Engineer: The target is a DUF4440 domain-containing protein from Pseudomonadota: MNARFVNSWTTGWRRVDLATVLDLIADDAIFMVAGRPPFDKAAFAAASRDANAGGGPAPTIDGRYRIDELRVLGDWAYMRNFLEIEATPPGGETIRRSGHTLTIFRKADGRWRLVRDANLVTLAH

The starting nanobody, numbered sequentially along its chain, is: QVQLVETGGGLVQPGGSLRLSCAASGFTFEYYIAGWARQVPGKGLEWVSYIDSDGSSRYQDSVKGRFTISRDNAKSTVYLQMNSLKPEDTAVYYCATLGEFGFGFFYSFSWGQGTQVTVSS

Computed backbone of the complex, before any changes:
Amino acid sequence: MNARFVNSWTTGWRRVDLATVLDLIADDAIFMVAGRPPFDKAAFAAASRDANAGGGPAPTIDGRYRIDELRVLGDWAYMRNFLEIEATPPGGETIRRSGHTLTIFRKADGRWRLVRDANLVTLAH
Amino acid sequence: QVQLVETGGGLVQPGGSLRLSCAASGFTFEYYIAGWARQVPGKGLEWVSYIDSDGSSRYQDSVKGRFTISRDNAKSTVYLQMNSLKPEDTAVYYCATLGEFGFGFFYSFSWGQGTQVTVSS
């Protein structure tokens, strides 16, 4: 896994459609978000469809992604990050969230895909 | 399929109270930030209050001490108890939800249809 892949992963989320995002996720992926039970790729896809189907004004999402550690171990890799997220509803106060993440990738069939994502992002203090 | 339905609006005299409710369906409500915004006549939307999944809450300064947000995750419902109402609280009140569904950057955001609150003698 090289620097171009990591850059596409961390910045591409902001500019790519759902189908492209889903292709970067392994079929057996598990997501762990603070305060929630673990969920799978099918649940992620369903939530993503529902988000795109909604009406009304949308919030502005801005984020900063700092890679603190990236290690490649054969066909496996892990990346440890710190995220700062600002979600601003129309006419509203910015909701600030931040926290660490740990993402595990697996290379299969010449492609790197996310397999595990541990997400400790919560309301900023 | 995602729905947010507000109820509890109405006409009330200054100093009175109202309790707004918002029933959510079509998603796993308990994992979402839920909140209230209002459309004041002749002005844009303004944020009133929100409550996270763990019950922690935030309030606009103009409503602190008068309004209380709460949630009942078993009923997929968020509430706004509005006390000591003033004419400037007159607005259409909208329920909203915000939930992350991946990687810190992907969010689902929804608004309800609104409920009118009128504070007038």

Analyst: Every structure and binding outcome here is a computed prediction, not a measurement.

Engineer: After Y50T and F103V, does binding go up or down?

Analyst: Predicted binding goes far down. In the parent, CDR2's Y50 rests on target I95, while CDR3's F103 fills a largely hydrophobic pocket that includes target W9, W13, F31 and F44. The candidate has no reliable pose. Valine may be too short for that pocket, but either substitution could be responsible.

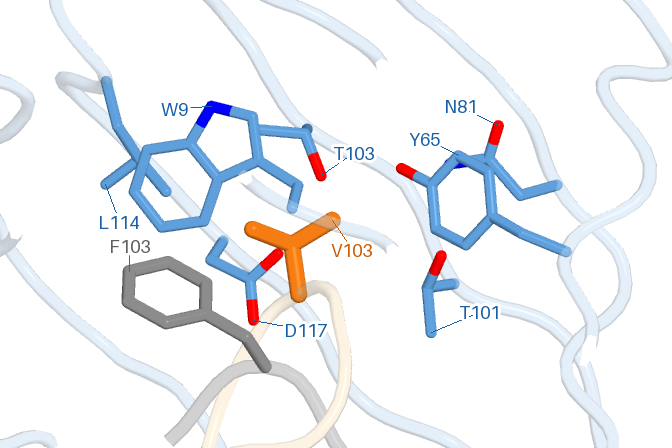
F103V near target W9, L114 and D117, with the old side chain gray, the new one orange and target residues blue. In every panel, a dashed line is a polar contact in that particular model; the text goes by what most predictions agree on, which may be fewer bonds.

Engineer: Do D52T and F101W tighten or loosen the binder's hold?

Analyst: The modelled hold is greatly reduced. D52 in CDR2 only grazes target L123, whereas F101 in CDR3 lies against the target helix at F44, A47, S48 and A51. Tryptophan might crowd that helix, though the candidate cannot be placed with confidence.

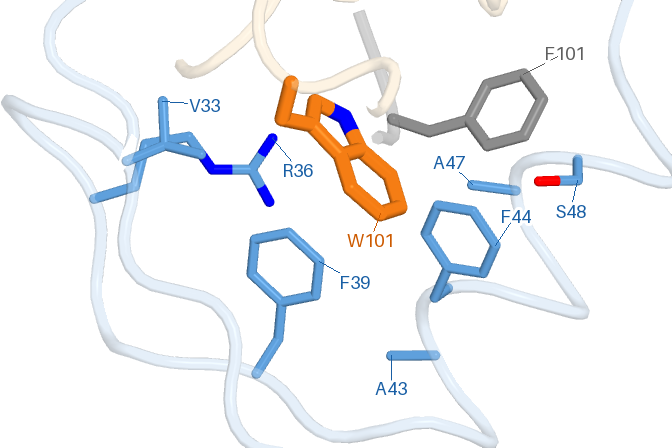
F101W beside target F44, A47 and S48.

Engineer: Is the candidate with F103L and F105M stronger or weaker than the parent?

Analyst: Stronger, by prediction, and it becomes the parent. L103 keeps target W9, F31, F44 and D117 as neighbours and adds a backbone hydrogen bond to W13. Also in CDR3, M105 retains target I85 but trades Y65 and L83 for W13, R14, V16 and I61 through G63. Flexible aliphatic chains may fit here more easily than rings.

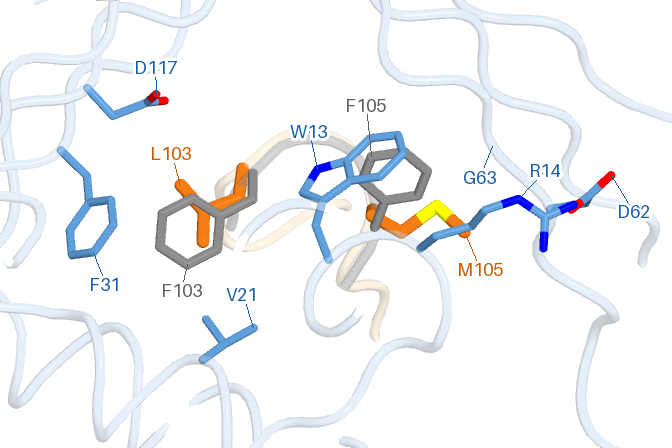
F103L and F105M among target W13, R14, F31 and D117.

Engineer: Were the binder to carry Y31W, how would it fare?

Analyst: Likely worse than the parent. Either ring at this CDR1 position lies on target R36 and P37. Binder L98 gains target P59 while binder L45 loses target P90, which doesn't clearly explain the decline.

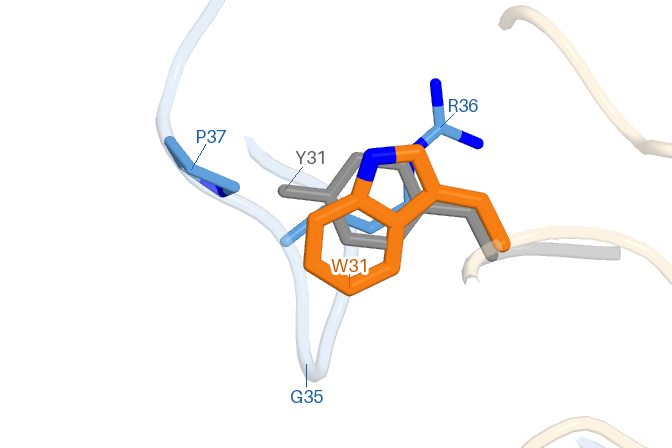
Y31W beside target G35, R36 and P37.

Engineer: Tell me whether M105A affects binding.

Analyst: It doesn't appear to in the prediction, and the parent keeps M105. Of methionine's broad target patch, alanine touches only W13, so the rest seems dispensable. The earlier gain may therefore owe more to L103 or to removing the F105 ring.

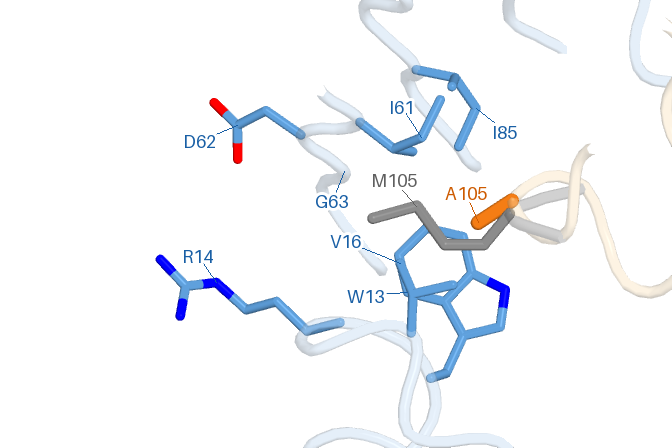
M105A with target W13, R14, V16 and I61.

Engineer: Is binding preserved with Y31L and R58N?

Analyst: No, it is predicted to fall sharply, leaving no dependable pose. Y31 lies against target R36 and P37, while R58 in CDR2 has no steady partner. Losing the ring is a plausible cause, but R58N cannot be excluded.

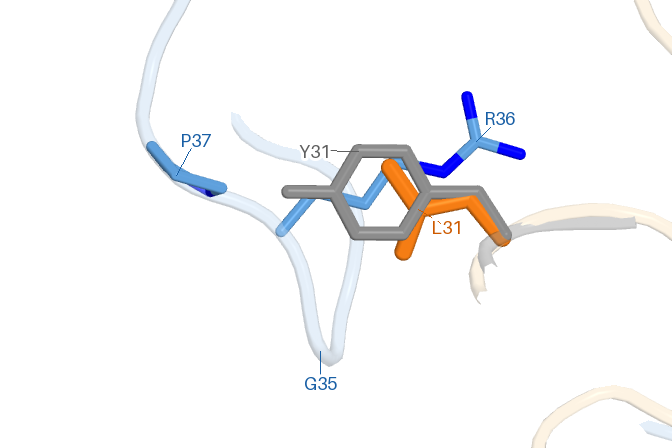
Y31L, overlaid on the parent's pose, near target G35, R36 and P37.

Engineer: After I33N, which way does binding go?

Analyst: Far down, in the prediction, with no trustworthy pose. I33 in CDR1 contacts target I95. That small contact hardly explains so large a loss, so a hydrophobic residue here may also support the binder's own loops.

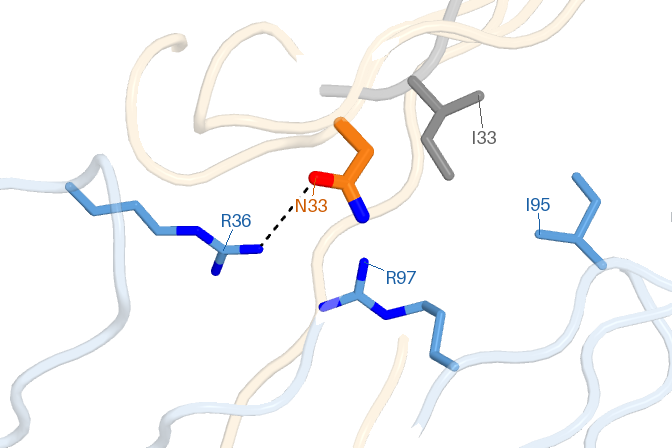
I33N near target R36, I95 and R97.

Engineer: What does F101D do to the hold on the target?

Analyst: The expected hold is much weaker, and the pose becomes uncertain. The ring lying along the target helix from F44 to A51 gives way to a carboxylate, which is probably costly to shield from water.

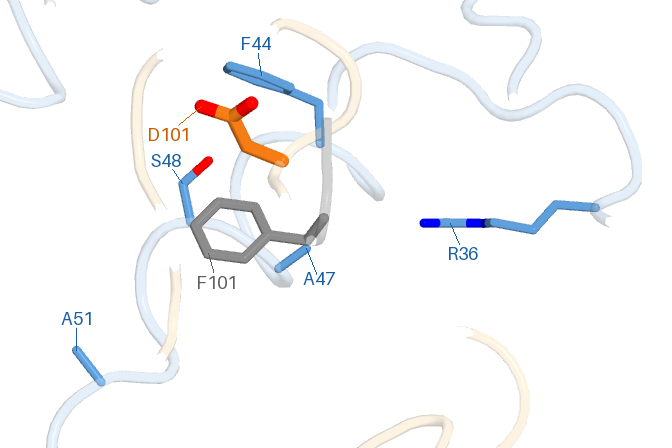
F101D beside target F44, A47, S48 and A51.

Engineer: Is the F101N candidate a stronger or weaker binder?

Analyst: Stronger, as computed, and it is the new parent. N101 gives up target F44 and A51, keeps A47 and hydrogen bonds to S48. Binder S108 and F109 gain hydrogen bonds to the target backbone at A47 and A51, respectively. Asparagine is about the size of aspartate, which suggests charge was aspartate's problem.

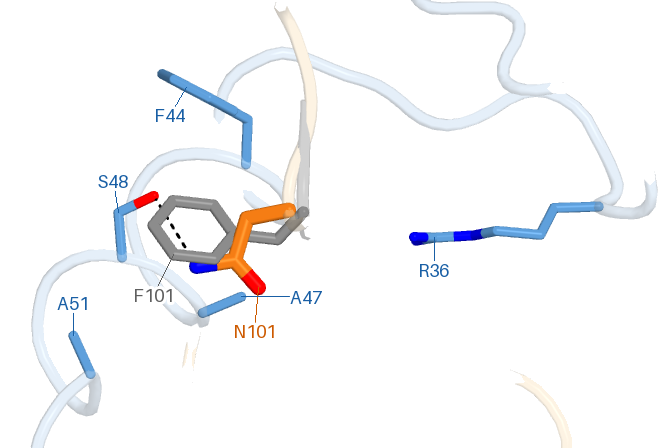
F101N with target F44, A47, S48 and A51.

Engineer: Were the binder to carry Y31W and D52W together, how would it fare?

Analyst: Likely better, and both carry forward. W31 touches target P37 as well as R36, and W52 reaches target L123, where aspartate had no stable contact. Since Y31W alone was unfavorable, D52W probably supplies the gain, although the parent has changed since then.

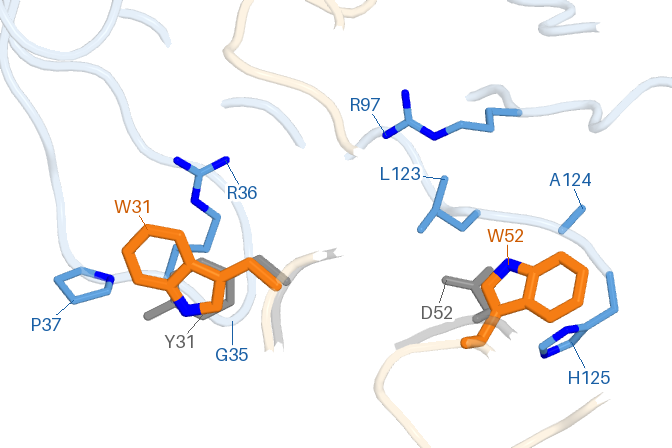
Y31W and D52W near target R36, P37 and L123.

Engineer: Tell me whether L103M with Y107R affects binding.

Analyst: It seems to: predicted binding weakens greatly. M103 stays in the pocket but loses the hydrogen bond to target W13. In CDR3, Y107 lies on target I61 and I85 and hydrogen bonds to R97; arginine turns instead to V16 and S48. The pose shifts, and binder E100 loses its bond to target N119. Repulsion from target R97 could contribute, but neither substitution is isolated.

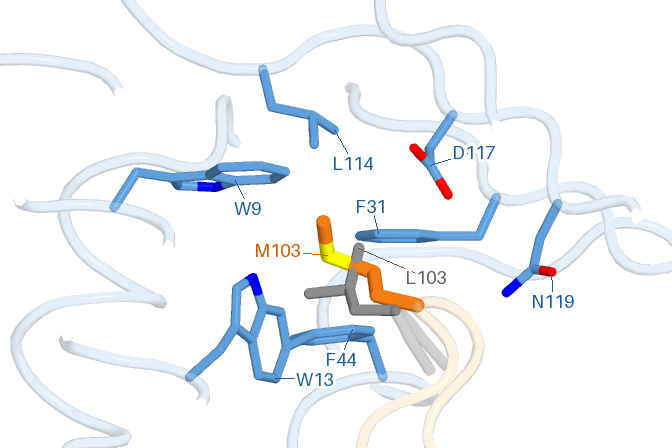
L103M among target W9, W13, F31 and F44.

Engineer: Is binding preserved with I33L and M in place of F at 109, that is, F109M?

Analyst: Preserved and improved, the prediction says, so this becomes the parent. L33, like isoleucine, just brushes target I95. In CDR3, M109 keeps target P59 and the backbone bond to A51, loses the one to A53, and adds P90. Binder L98 and Y107 gain target P59 and A87, respectively. Closer packing around the prolines may help, though the credit belongs to the pair.

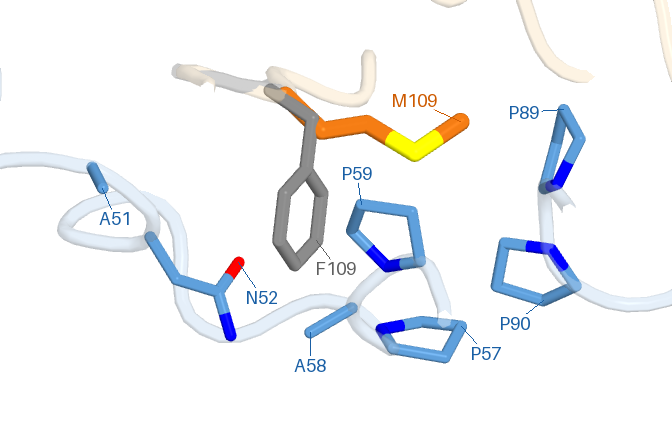
F109M near target A51, P59 and P90.

Engineer: After W31Q and N101V, does binding rise or fall?

Analyst: Modelled binding falls. Q31 trades target P37 for a hydrogen bond to the G35 backbone. V101 touches target F44 but loses the bonds to A47 and S48, and binder S108 and M109 lose their helix bonds too. New CDR2 contacts with target H125 apparently don't compensate.

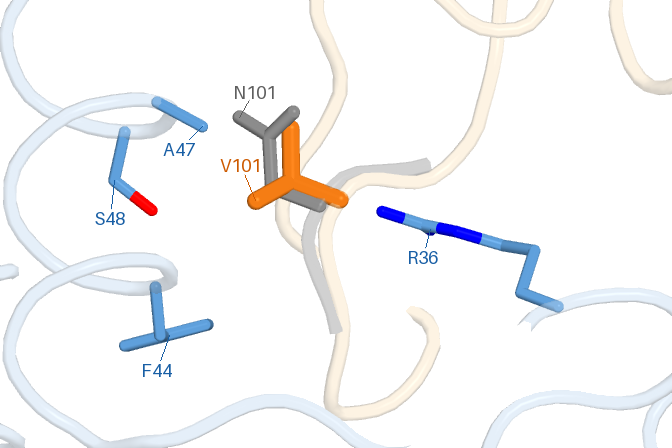
N101V beside target R36, F44, A47 and S48.

Engineer: Do Y50R and Y107V make the hold firmer or looser?

Analyst: Looser, by prediction. R50 leaves target P89 for I95 and a salt bridge with E93. V107 keeps target I61 but loses I85, A87 and the bond to R97. Tyrosine's reach and hydroxyl may be worth more than the new charge pair.

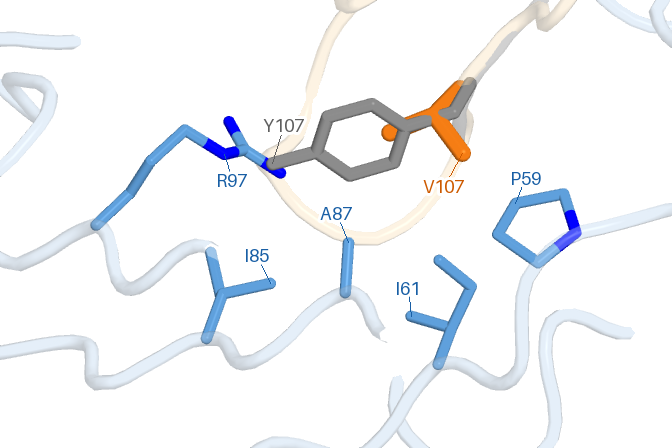
Y107V with target I61, I85, A87 and R97.

Engineer: Is the candidate with L103Q and S108T stronger or weaker than the parent?

Analyst: Far weaker, as modelled. Q103 hydrogen bonds to the target's T103, D117 and N119 but abandons F31 and F44. In CDR3, T108 touches target A51 instead of bonding to the A47 backbone. Polar bonds may be poor compensation for hydrophobic packing in this pocket, though S108T could share the blame.

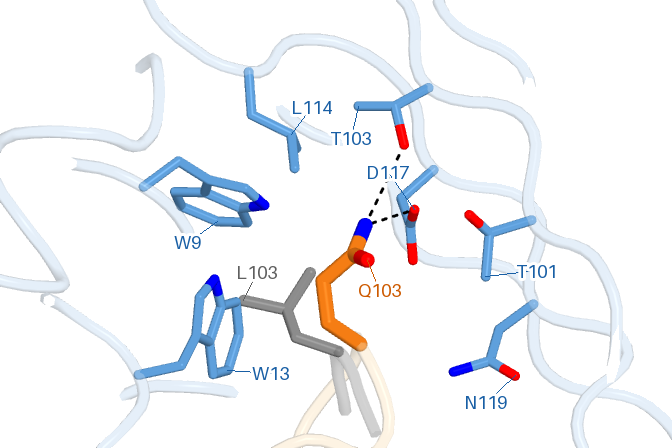
L103Q among target W9, T103, D117 and N119.

Engineer: Which design is best overall?

Analyst: The one carrying Y31W, I33L, D52W, F101N, F103L, F105M and F109M. It is predicted to bind far better than the start, with a confidently modelled interface: QVQLVETGGGLVQPGGSLRLSCAASGFTFEWYLAGWARQVPGKGLEWVSYIWSDGSSRYQDSVKGRFTISRDNAKSTVYLQMNSLKPEDTAVYYCATLGENGLGMFYSMSWGQGTQVTVSS

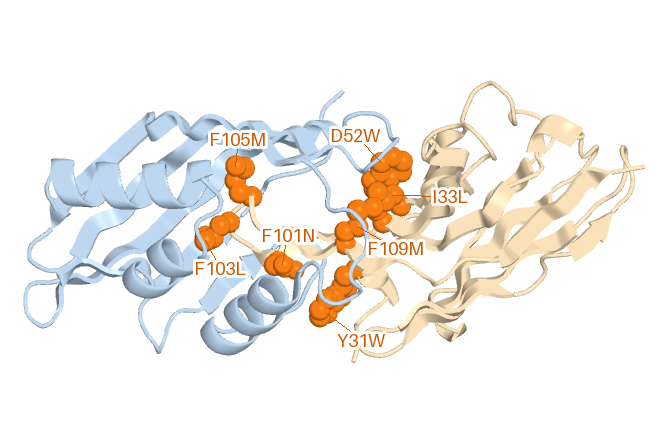
The final complex, with the target pale blue, the binder pale orange and side chains that differ from the start as orange spheres.

Engineer: What does this target want from a binder?

Analyst: The predictions favor an interface led by CDR3: leucine at 103 in the target's aromatic pocket, a neutral amide at 101 and serine at 108 bonding to its helix, and tyrosine at 107 spanning target I61, I85 and R97. Binder E100, never varied, pairs with target R97, while M109 and framework W111 cover target prolines. Position 105 accepts methionine or alanine.

Around that core, they favor an aromatic at binder position 31, an aliphatic at 33 and tryptophan at 52. They disfavor aspartate at 101 and asparagine at 33. On the less certain evidence of paired substitutions, they also discourage tryptophan or valine at 101, a shorter or polar residue at 103, and arginine or valine at 107.